Designing a minibinder against a DUF2147 protein from Aquiflexum

A tryptophan in a loop is the most distinctive residue of this site on the target, a DUF2147 domain-containing protein from Aquiflexum. Near it lie strands bearing valines and other nonpolar side chains, bordered by charged residues. The structures below were computed, and every verdict on binding is a prediction drawn from a modelled interface, with nothing measured.

Target sequence: MKTLTMISIFLLSSISLKAQESILGHWNTGQENTVIEIKETDGKMEGRIISSDHPKAPLGKLILKELRREENLLKGKLYSPKFDKWFDASFSQQSNDCEVTIKVGWVERKVNWTKLQ

Starting binder, 71 residues: EEEEDDEEDVRILKIILREYLLKKSGLSSSEVAAIVDEVAEDKEELERLLDEAGDEFVRLFFFDDDEEEQQ

Predicted starting complex, target first:
């Protein structure tokens, strides 16, 4: 008689169905306390630098554009002020963390952004 | 029409690698240039070395992080 085992499996399944979190909001990039605000304007999701400890950070600059959902992944373009160029990027959010994958040619780099309040 | 996109990507990656090595390795500018030139001929080796840069790659990607206070 092992009815507790069946109940435990059911409860685990229920916990696993956590809802998708919104990418909108404020994200700390981990680089010089640079904060990106992702917001929706006129049906478009775009990201801009709103604060930074870096003296040359281009505050107000559009740095995320063309954001689109593809399955469980958000894709878009990320701007590099250093190279004055847009690069492919993807965003995989888990709770208050977002794994950002930046692509330069065949090279990919993963970094974590942390959601702020 | 796409024959030169690979060179632009390589150019960007070489700049990132050069700045990383200058910052972290303690090598001279000429030693770094030699390493970057040698490594850039092998895409897998270039990627592997840039992987070592970790978060510094991202920092160099976003900011023109000149070491203006060099003495």
């Amino acid at each position: 008689m092992k009815t507790l085992t069946m109940i435990s499996i059911f409860l685990l399944s229920s916990i696993s169905l956590k809802a998708q979190e919104s990418i909108l909001g404020h994200w700390n990039t981990g680089q010089e306390n640079t904060v990106i605000e992702i917001k929706e304007t006129d049906g478009k999701m775009e990201g801009r630098i709103i604060s930074s400890d870096h003296p040359k950070a281009p505050l107000g600059k559009l740095i995320l554009k063309e954001l689109r959902r593809e399955e469980n992944l958000l894709k878009g373009k990320l701007y590099s002020p250093k190279f004055d160029k847009w690069f492919d990027a993807s965003f995989s959010q888990q709770s208050n963390d977002c794994e950002v994958t930046i692509k330069v040619g065949w090279v990919e780099r993963k970094v974590n952004w942390t959601k702020l309040q | 029409e796409e024959e030169e996109d690979d060179e632009e990507d390589v150019r960007i990656l070489k700049i990132i690698l050069r700045e990383y090595l200058l910052k972290k390795s303690g090598l001279s500018s000429s030693e770094v240039a030699a390493i970057v030139d040698e490594v850039a001929e092998d895409k897998e080796e270039l990627e592997r070395l840039l992987d070592e840069a970790g978060d510094e790659f991202v920092r160099l990607f976003f900011f023109d992080d000149d070491e203006e206070e060099q003495q």

The starting binder met the target with helices 1, 3 and 4 and a trailing loop. Each trial placed one or more mutations in the parent, the best binder found up to that point.

Trial 1 combined D9N, L13R and V58A, and by the model's reckoning the variant bound far more weakly than the parent. In helix 1, L13 had rested against target V104, W106 and V107. Arginine kept W106 and hydrogen-bonded to the V104 backbone, but gave up the packing against the valines. N9 gained a hydrogen bond to target K85, while A58 no longer reached target V111. The new polar bonds probably did not repay the lost nonpolar contact.

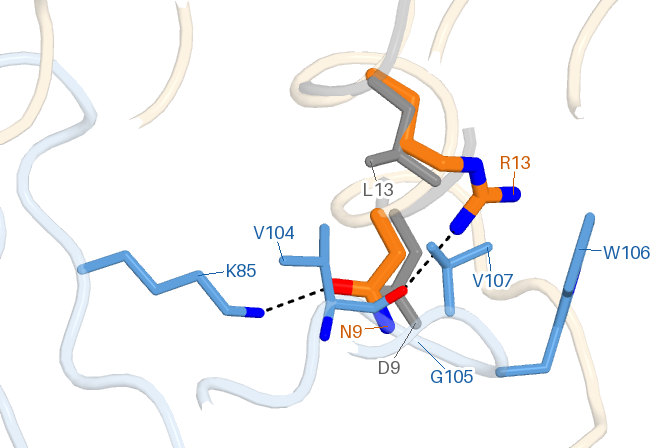
L13R and D9N near target K85, V104, W106 and V107, with old side chains gray, new ones orange and target residues blue. Only one of the repeated predictions is pictured each time, with dashes for its possible hydrogen bonds; some don't hold up in repeat predictions, and the text doesn't count them.

Trial 2 made K43R, which was predicted to match the parent. This helix 3 position still lay against target W106, though its backbone hydrogen bond to that residue disappeared. Both side chains are long and positive, so either can plausibly lie along an aromatic ring. The parent was kept.

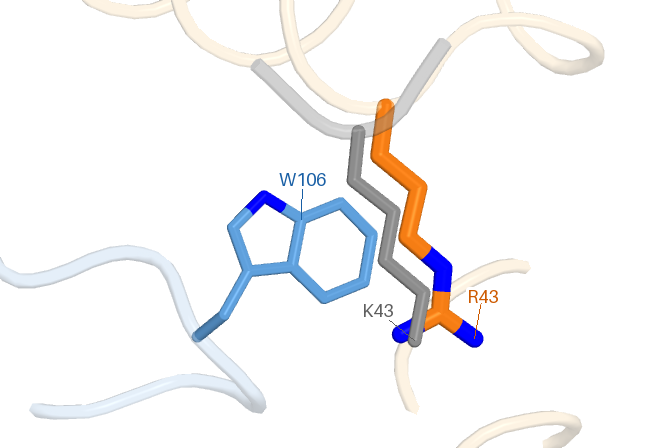
K43R beside target W106.

Trial 3 combined K43R, L50F and R59Y, and the computed outcome was an improvement. L50 had only grazed target R109, whereas the larger phenylalanine settled against target V107. In helix 4, tyrosine gave up the salt bridge from R59 to target E32, but stayed against E32 and added packing and a hydrogen bond with target H54. Since K43R alone had been neutral, the gain probably came from one or both new rings. This variant became the parent.

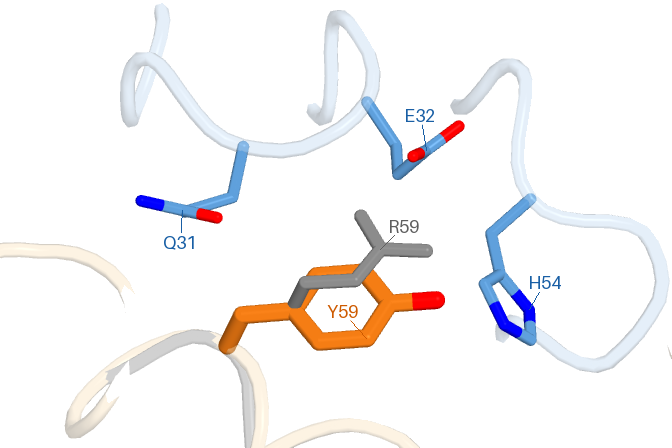
R59Y with target Q31, E32 and H54.

Trial 4 introduced D5L, F57D and D64E, and the model rated the variant a much weaker binder. F57, in helix 4, had lain against target V107 and R109. Aspartate formed a salt bridge with R109 but left the valine. E64 loosened its contact with target K82, and position 5 had no lasting contact either way. The salt bridge may have been a poor exchange for the ring.

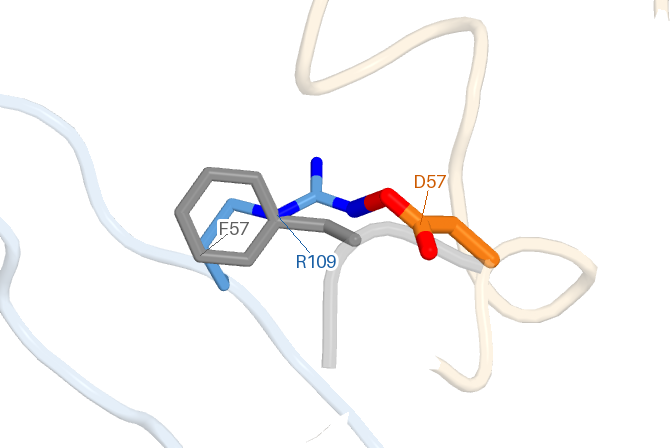
F57D near target R109, with the old binder overlaid on the new pose.

Trial 5 made L46Q, and the parent was matched in predicted binding. Glutamine in helix 3 leaned on target W106 as leucine had, suggesting that this contact can accommodate a polar side chain. The parent stayed.

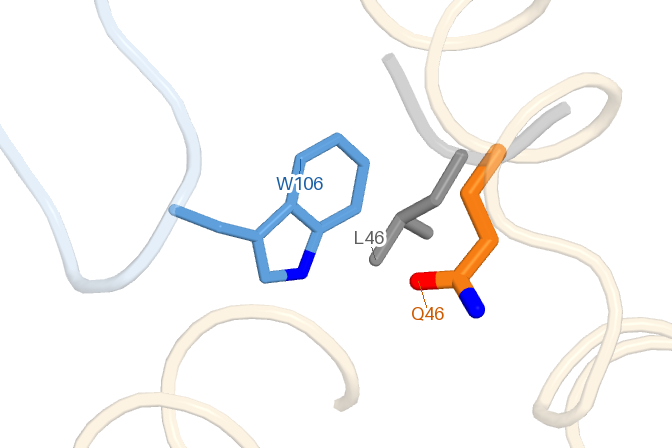
L46Q beside target W106.

Trial 6 combined D9S, L13E and E69L, and the modelled outcome was a large loss. S9 traded a salt bridge with target K85 for a hydrogen bond to the target's G105 backbone. E13 only brushed target V104 and V107, and position 69 remained out of contact. As in trial 1, a charge at position 13 seemed ill suited to the valines, though D9 changed both times as well.

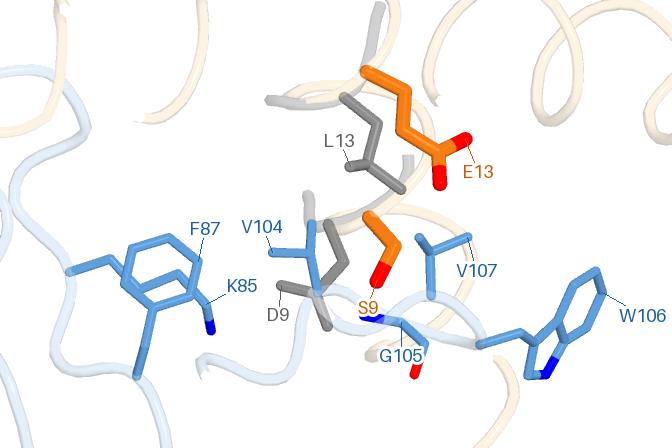
D9S and L13E near target K85, V104, G105 and V107.

Trial 7 made E2D, giving a binder as good as the parent by the model's reckoning. Neither acid held on to the target from the start of helix 1, and the mutation was not kept.

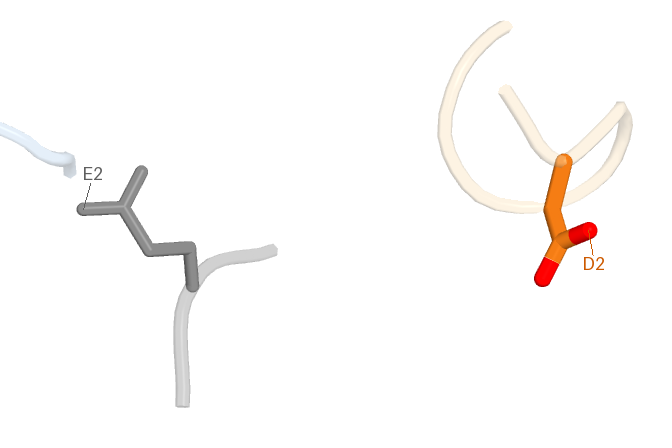
E2D, with the old binder overlaid on the new pose and no target residue near enough to draw.

Trial 8 brought together R43H, L60Y and F61W, and the parent was predicted to be much the better binder. H43 lost target W106, and Y60 touched target K82 without the backbone hydrogen bond that L60 had made. F61, in helix 4, had nestled among target S80, F87, I102 and V104. Tryptophan kept these and added target L78 and F83. Its bulk may have disturbed its neighbours, but the mutations were not separated.

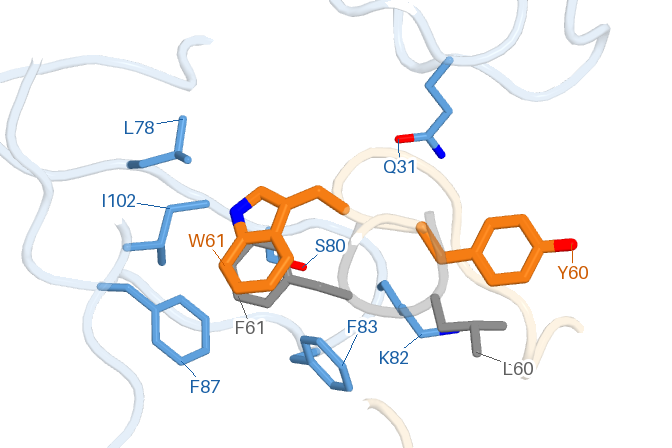
F61W and L60Y near target L78, S80, K82, F83, F87 and I102.

Trial 9 made F57W, and the result for predicted binding was a loss. Tryptophan kept target R109 and reached I102 and V104, but both it and binder F50 lost target V107. Being aromatic was apparently not enough here, and the size and shape of the ring mattered too.

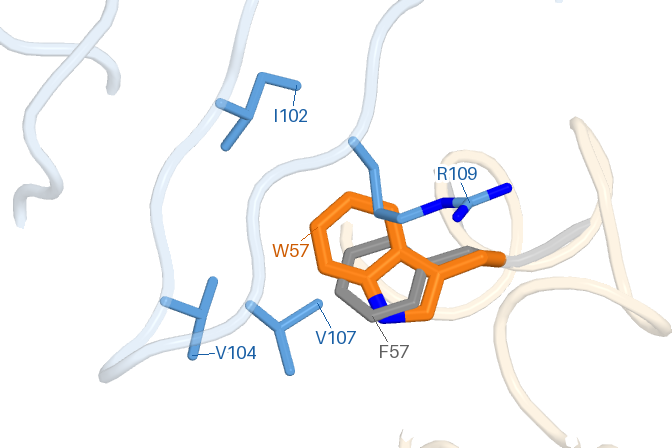
F57W among target I102, V104, V107 and R109.

Trial 10 combined E47V, F57E and D66Y, and the model judged the variant a far weaker binder. In helix 3, V47 made only glancing contact with target W106, against which glutamate had rested. E57 lost target V107 and R109, and Y66 found no lasting partner. Any of these could have contributed.

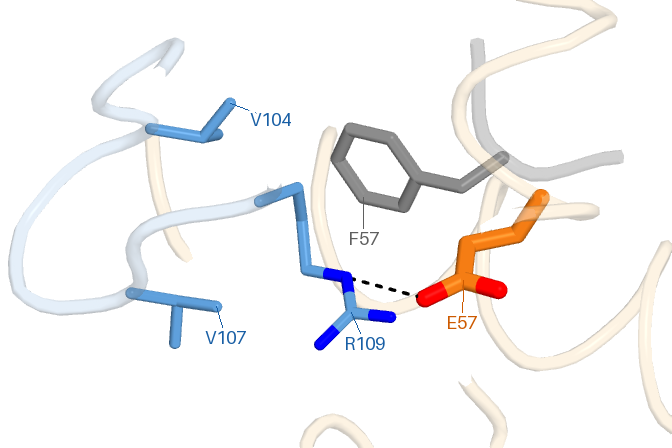
F57E near target V104, V107 and R109.

Trial 11 made F57E alone, and the parent again came out far ahead in predicted binding. Glutamate scarcely reached target R109 and lost V107, while binder Y59 came away from target E32 and H54. This mutation therefore sufficed for a large loss. The phenylalanine probably both covered nonpolar surface and helped seat helix 4.

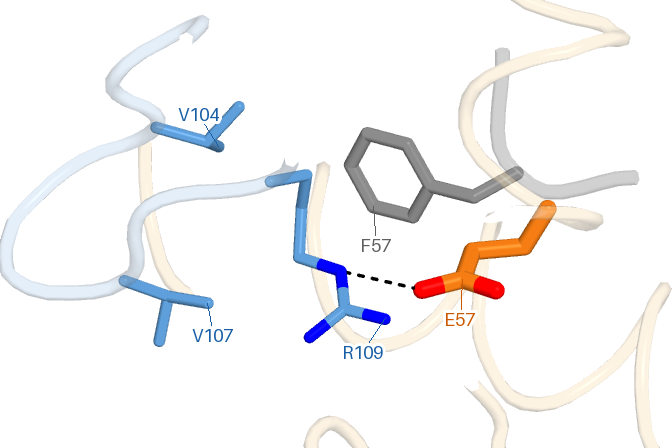
The single mutation F57E with target V104, V107 and R109.

Trial 12 combined R43M, E47G and Y59W, and the computed outcome was a steep loss. M43 stayed against target W106 and made a backbone hydrogen bond to it, but G47 lost that ring. W59 gave up target E32 and H54 and merely skimmed Q31. Tryptophan lacks the hydroxyl of tyrosine, and glycine tends to destabilize helices, so either could have mattered.

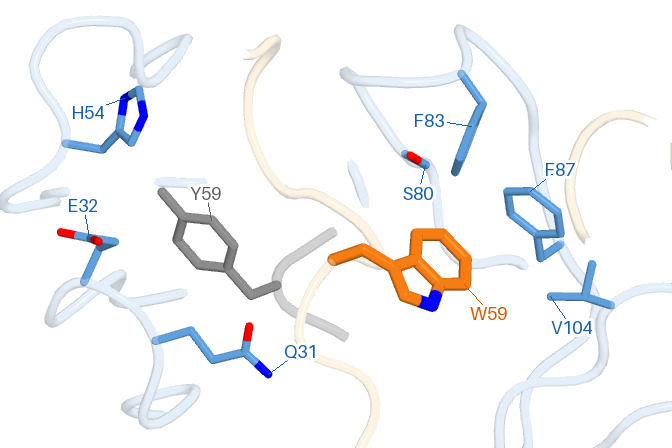
Y59W near target Q31, E32 and H54.

Trial 13 made E3Q, which the model considered as good a binder as the parent. Neither side chain made lasting contact from this end of helix 1, and the parent was retained.

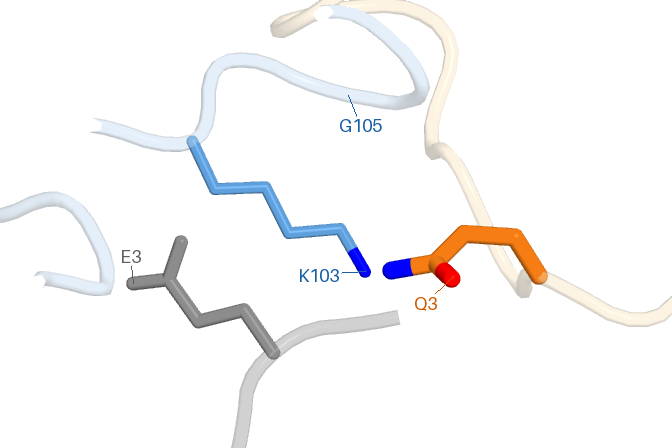
E3Q with target K103 and G105, the old binder overlaid on the new pose.

Trial 14 introduced F50G, F57H and F61K, leaving the parent far superior in predicted binding. The binder moved on the target. G50 lost target V107, and H57 left V107 and R109 for Q31. K61 kept its backbone hydrogen bond to target S80 but abandoned F87, I102 and V104. Removing these rings together probably stripped away much of the nonpolar core of the interface.

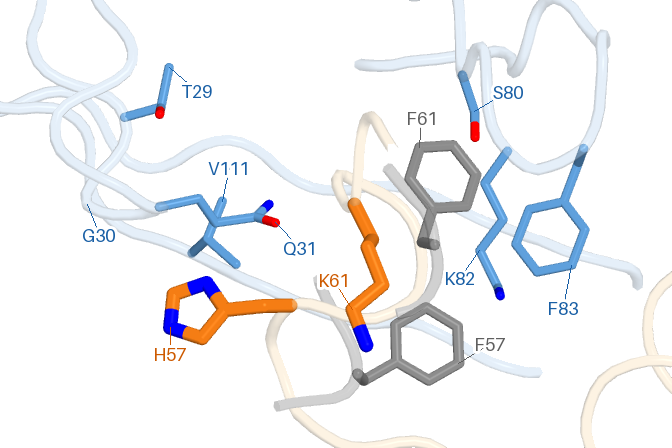
F61K and F57H near target Q31, S80, K82 and F83.

Trial 15 made E1S, and the modelled outcome was an improvement. Neither residue at the binder's N-terminus had a lasting partner on the target, so the contacts do not explain the gain. The variant became the parent.

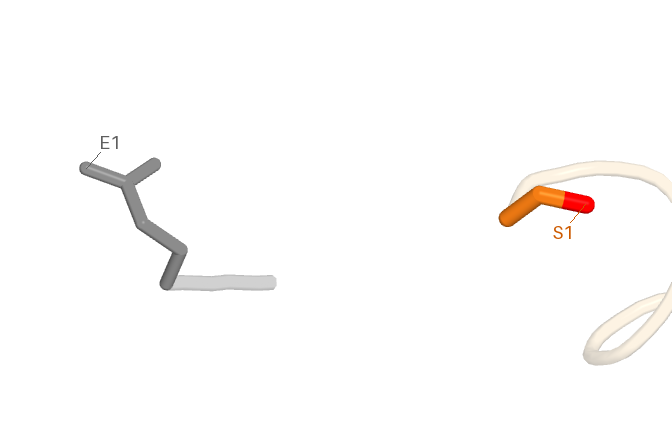
E1S, with the old binder overlaid on the new pose and no target residue within drawing range.

Trial 16 combined E4P, E19Q and Q70E, and by the model's reckoning the variant equalled the parent. In helix 1, Q19 replaced a salt bridge to target K82 with a hydrogen bond, while positions 4 and 70 stayed clear of the target. A neutral polar partner seemed adequate for this lysine. None of the mutations was kept.

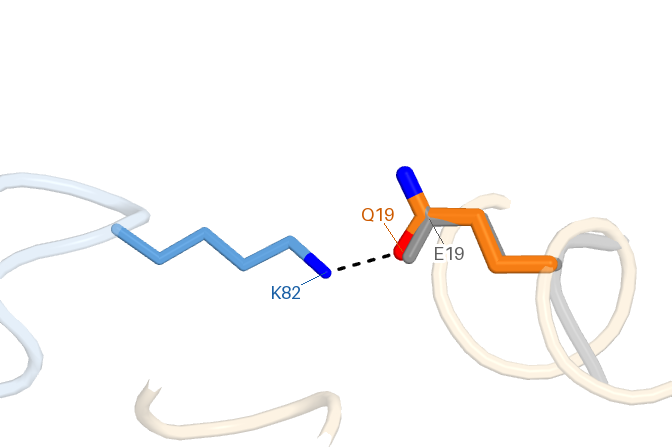
E19Q beside target K82.

Trial 17 combined D9N, F57M and F63E, and the parent was predicted to bind far better. The binder settled into a different position. N9 lost the salt bridge to target K85, and M57 lost target V107 and R109. In the trailing loop, F63 had lain against target Q31, E32 and H54, whereas glutamate touched only K82. Repulsion from E32 may have contributed, but F57 was lost at the same time.

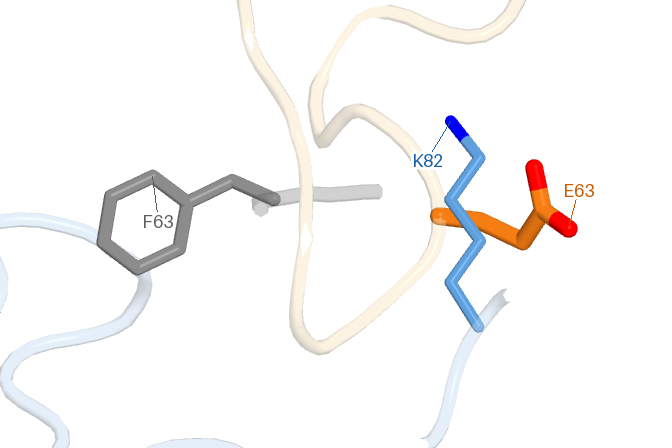
F63E near target K82, with the old binder overlaid on the new pose.

The best design overall came from trial 15. It carried E1S, K43R, L50F and R59Y, and was predicted to bind better than the start, with a confidently modelled interface.

Final binder: SEEEDDEEDVRILKIILREYLLKKSGLSSSEVAAIVDEVAEDREELERLFDEAGDEFVYLFFFDDDEEEQQ

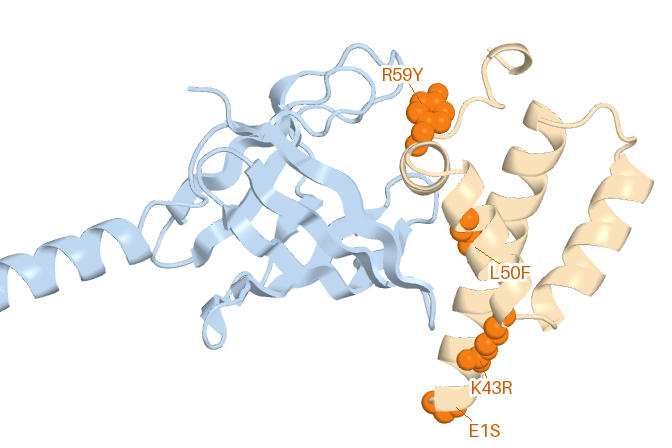
The final complex, with the target pale blue, the binder pale orange and side chains that differ from the start as orange spheres.

The predictions favored a binder that covered the target's nonpolar strands with well-fitted side chains. The clearest case was phenylalanine at binder position 57, against target V107 and R109, where glutamate and tryptophan each did worse alone. Evidence from combined mutations also favored F61 against target F87, I102 and V104, L13 and F50 against target V107, and Y59 and F63 beside target E32 and H54.

Around this core, the predictions favored keeping binder D9 near target K85 and side chains long enough to reach target W106. There was latitude at these edges, with lysine or arginine at binder position 43, leucine or glutamine at 46, and glutamate or glutamine at 19. They went against placing charges on the nonpolar patch, swapping the interface rings for tryptophan, and giving up a well-seated ring for a salt bridge.